# Fitting a minibinder to a DUF2779 protein

A phenylalanine stands out on one helix of the DUF2779 domain-containing protein from Campylobacterales, offering an aromatic ring in a site that also holds many polar and charged groups. This protein was the target for a 64-residue minibinder.

Target sequence: MKLSKSLYTRAIQCQKSLWLKKHNKDVLTPPNVAAQAIFENGNEVGDLACKLFPNGVEIPYLNTTFQDKINLTQEYINQGTQNIYEATFEFDDILVMVDILNIKDNSVIINEVKSSTQVKDIYLHDASIQYYVLNGLGYDVKKVNIIHINNEYVRDEELDINQLFSIVDVTYEVKELQVNIKNNLEIFRKTLAKKEEPNIDIGTHCNDPYECDAKNYCWSHIPNYSIFDISRLKSQKKFELYQNGILEFSQIKDISSFSISQQIQIESERQNKTIINKEAIKEFVNS

Starting binder: MKLPLDTIIQLIRLSDNLGNLTDSQRELAAELKEKYGEDFVMFVLKGGVNGPINQYSDEVMEEQ

All structures and binding effects described here were computed, not measured. Each variant was made from, and compared with, the running best, initially the starting binder. Mutations always refer to the binder.

## Variant 1: D6A, I8A, D58Y

With D6A, I8A and D58Y, predicted binding was reduced. Binder D6 and D58 had formed salt bridges with target R155 and K5, while I8 lay against target N41. Losing the charge pairs may have mattered, but the variant could not be placed reliably.

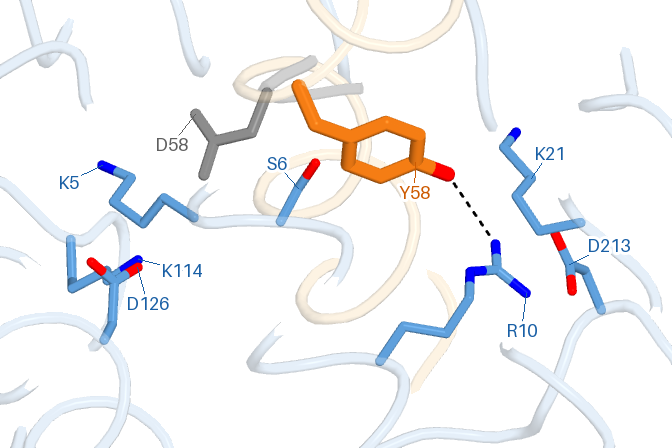
D58Y near target K5, R10 and D126, with the old side chain gray, the new one orange and target residues blue. Throughout, dashed lines are the polar contacts of just the one model drawn; the text counts only contacts that most of the models share.

## Variant 2: D16N, D39T, D58Y

D16N, D39T and D58Y gave a far poorer predicted binder. Binder D16 had hydrogen-bonded to target S116 and T117 and paired with K120, a salt bridge that neutral asparagine cannot make. Binder D39 had only grazed target A34, making D16N the likelier added liability, although no dependable model emerged.

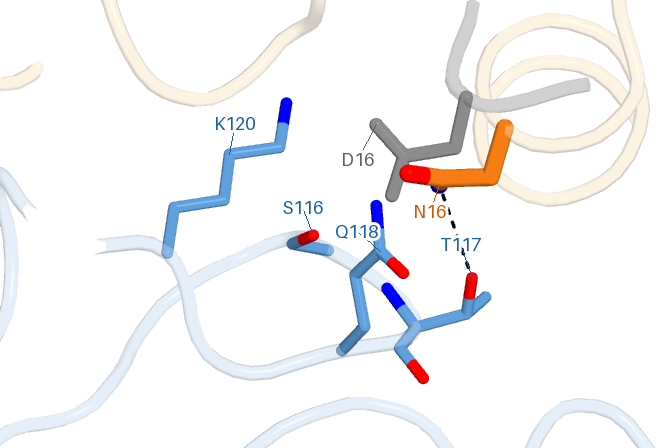
D16N beside target S116, T117 and K120.

## Variant 3: K46R, V60L

K46R and V60L improved predicted binding and were carried forward. Valine had scarcely reached target Y61, whereas the longer leucine rested against its ring. Position 46 made no lasting contact either way, so better hydrophobic packing was the likelier explanation. Binder Q55 also gained a hydrogen bond to the backbone of target T29.

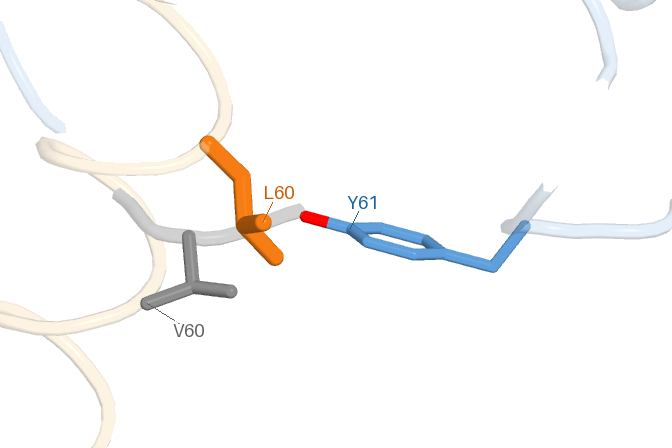
V60L beside target Y61.

## Variant 4: F43R, Y56F, L60E

The predicted effect of F43R, Y56F and L60E was negative. The binder shifted: residue 43 left target A34 and A35 for N32, and ring 56 left target P31 and F39 for a patch including F66 and M97. Binder E60 hydrogen-bonded to target Y61, but the new contacts apparently did not repay the lost packing.

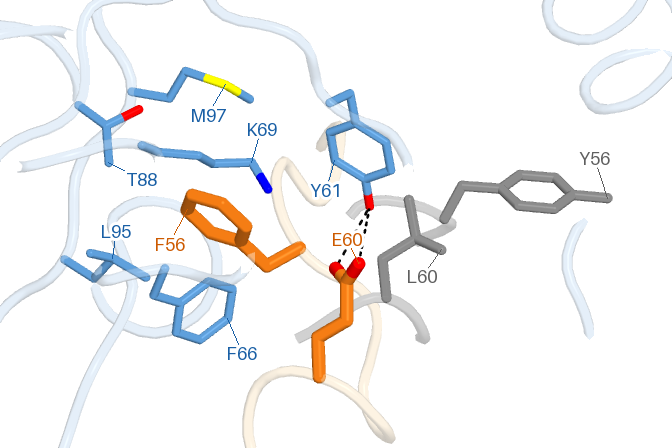
Y56F and L60E near target Y61, F66 and M97, with the old binder overlaid on the new pose.

## Variant 5: L5Y, R13K, E62Q

L5Y, R13K and E62Q were expected to reduce affinity. Tyrosine kept target L48 but traded L159 for E44. Lysine, with fewer hydrogen-bond donors than arginine, lost the backbone of target N150, and glutamine gave up salt bridges to target K21 and K25. Any of these could have contributed.

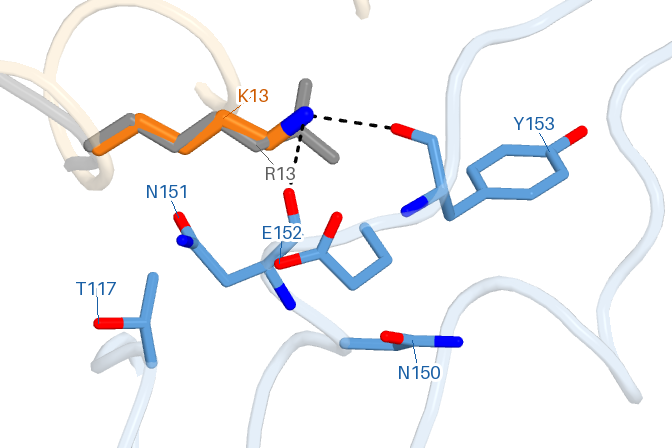
R13K beside target N150, N151 and Y153.

## Variant 6: L3R, D6Q, N50W

L3R, D6Q and N50W sharply reduced predicted binding. Binder L3 had contacted target N41, D6 had paired with target R155, and N50 had hydrogen-bonded to target Y123 and the S115 backbone. Tryptophan may have been too bulky for that polar niche, but the new complex was too uncertain to tell.

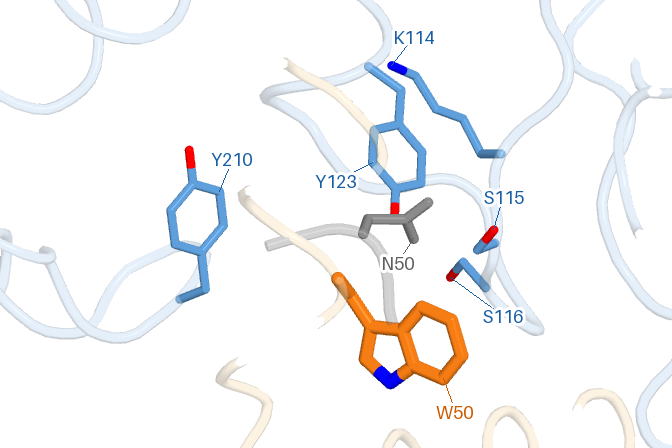
N50W among target S115, Y123 and Y210.

## Variant 7: I8T, V49E, D58W

The predicted effect of I8T, V49E and D58W was strongly negative. In a shifted pose, threonine only brushed target N41, and glutamate lost valine's packing against target I38 and S115, plausibly because charge suited I38 poorly. Tryptophan reached target M97 but surrendered polar bonds to S6 and R10.

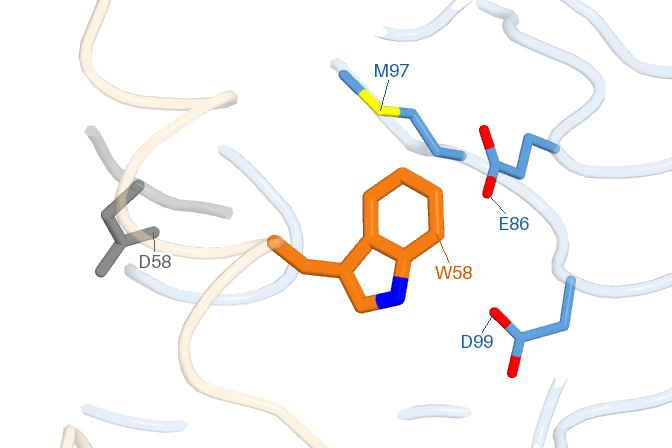
D58W near target E86, M97 and D99, with the old binder overlaid on the new pose.

## Variant 8: L3N, L5V, N54K

L3N, L5V and N54K made a much poorer predicted binder. Residue 3 lost its packing and backbone hydrogen bond with target N41, and the shorter V5 kept target L48 but not L159. Position 54 remained peripheral. The binder moved, suggesting that the leucines had helped seat it.

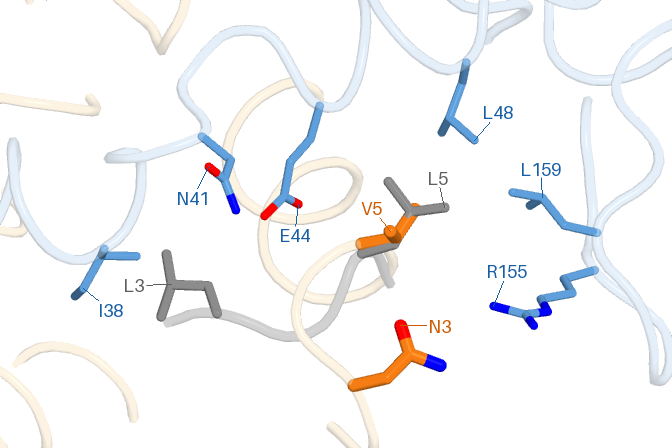
L5V and L3N near target N41, L48 and L159.

## Variant 9: N50Q

N50Q alone was expected to enhance affinity and joined the running best. Glutamine kept the hydrogen bond to the backbone of target S115, packed against Y123 instead of bonding to it, and reached K114. Its extra methylene probably improved the fit, although contacts also changed elsewhere, with binder L60 meeting target F39.

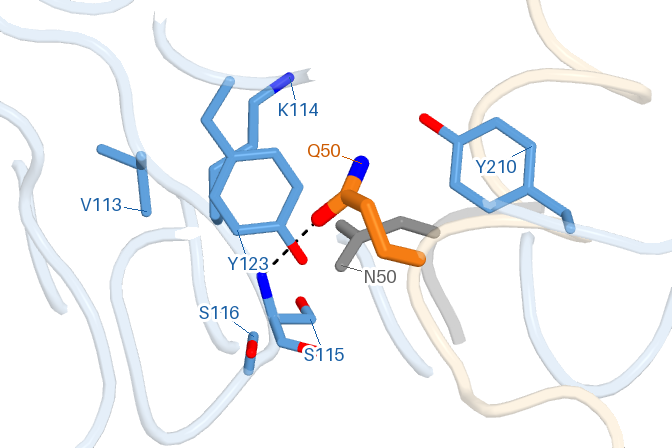
N50Q among target K114, S115 and Y123.

## Variant 10: K2E, L3I, P52L

K2E, L3I and P52L gave a better predicted binder, the new running best. Local contacts did not explain why: residues 2 and 3 met target N41 as before, and residue 52 stayed against target A35 and I38. Elsewhere, binder L5 regained target L159, and binder R46 formed a backbone-to-backbone hydrogen bond with target E211.

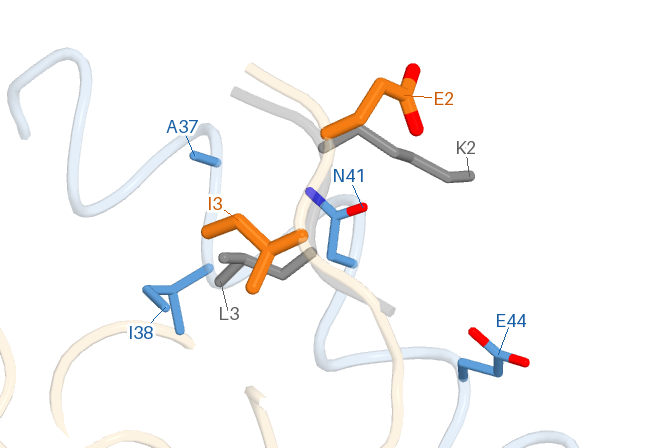
L3I and K2E near target A37, N41 and E44.

## Variant 11: I9L, G47I

I9L and G47I left predicted binding essentially unchanged and were not kept. Leucine packed more fully against target I149 and L164, and isoleucine reached target E211. Binder Q55, however, lost target T29 and P31, perhaps cancelling those gains.

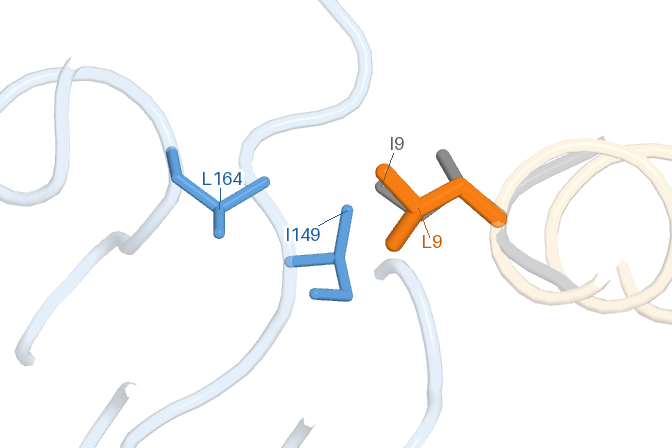
I9L beside target I149 and L164.

## Variant 12: I8V, G47P

I8V and G47P were expected to reduce affinity greatly. The smaller valine only skimmed target N41, and the binder shifted. Proline made no stable contact, but it restricts the backbone far more than glycine, which may explain why neighbouring R46 lost its bond to target E211.

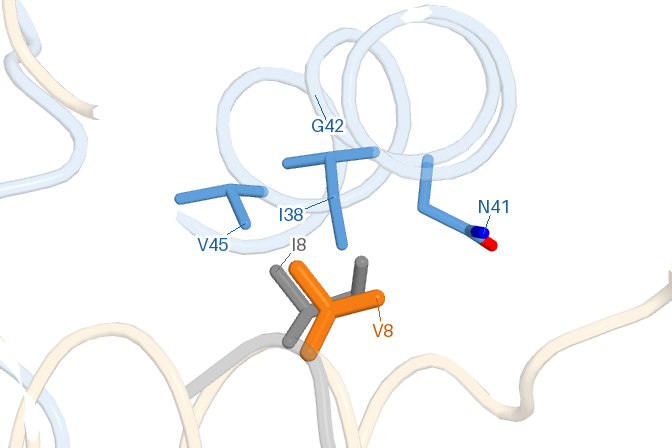
I8V near target I38, N41 and V45.

## Variant 13: R13Q, D16V, V49R

With R13Q, D16V and V49R, predicted binding was severely reduced. Binder R13 had bonded to the target backbone at N150, N151 and Y153, while D16 had engaged target S116, T117 and K120. Glutamine is shorter, valine lacks polar side-chain atoms, and arginine introduced charge where V49 had met target I38. All were plausible causes, but no reliable pose was found.

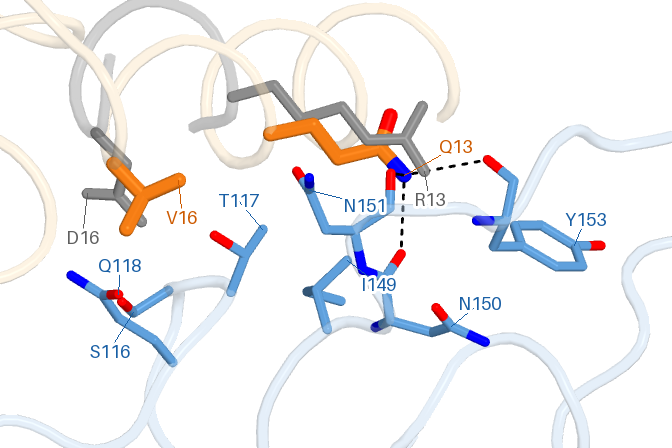
R13Q and D16V near target S116, T117, N150 and Y153.

## Variant 14: I9L, K35E

The predicted effect of I9L and K35E was roughly neutral, so the running best stood. Leucine again settled against target I149 and L164, while position 35 stayed out of steady contact. Closer packing at position 9 seemed to offer little.

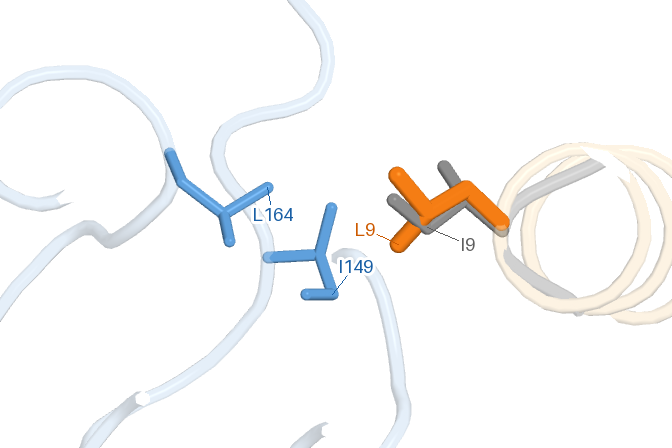
I9L with target I149 and L164.

## Variant 15: L5Y, D16G, S57I

L5Y, D16G and S57I produced a far poorer predicted binder. Tyrosine retained target L48 and L159, and residue 57 still touched target F39. Glycine, lacking a side chain, lost the polar network with target S116, T117 and K120, probably the main cost.

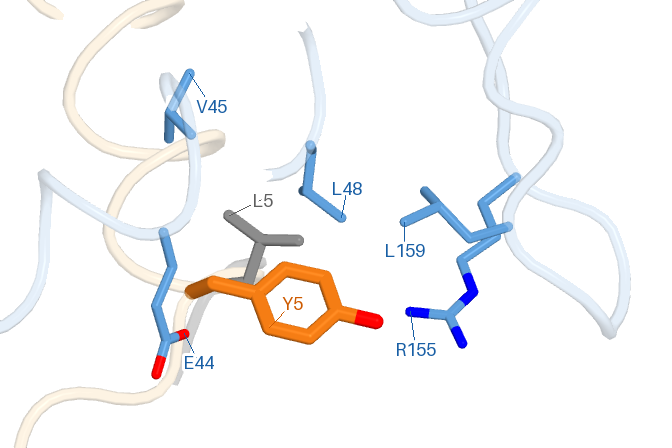
L5Y near target E44, L48 and L159.

## What the predictions favored

Variant 10 was the overall best and a far better predicted binder than the start. It carried K2E, L3I, K46R, N50Q, P52L and V60L.

Final binder: MEIPLDTIIQLIRLSDNLGNLTDSQRELAAELKEKYGEDFVMFVLRGGVQGLINQYSDELMEEQ

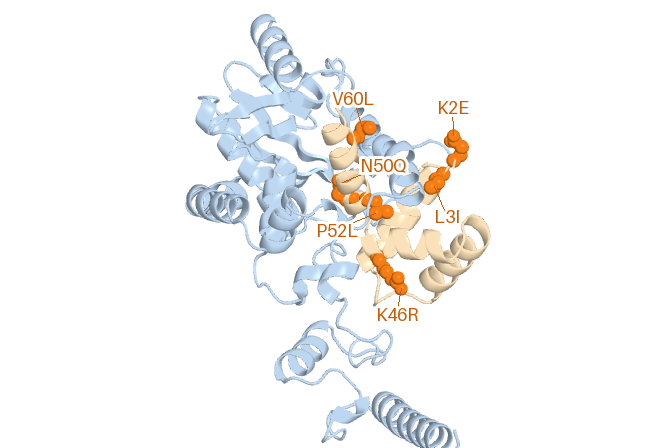
The final complex, with the target pale blue, the binder pale orange and mutated side chains as orange spheres.

The predictions favored sizeable aliphatic side chains at binder positions 3, 5 and 8, along target N41 and L48, and nonpolar residues at 49 and 52 against target I38. They also favored keeping binder F43 by target A34, Y56 by target F39, and L60 by target Y61.

The preferred polar groups on the binder were D16 for target S116, T117 and K120, R13 for the target backbone around N150, and Q50 for target S115. Acidic residues at 6, 58 and 62 suited target R155, S6 and the K21/K25 pair, respectively. Only N50Q was tested alone, so the other preferences remained inferences. On that evidence, the changes to avoid were removing those carboxylates, especially at 16, placing charge at 49, shrinking 5 or 8, and introducing tryptophan at 50 or proline at 47.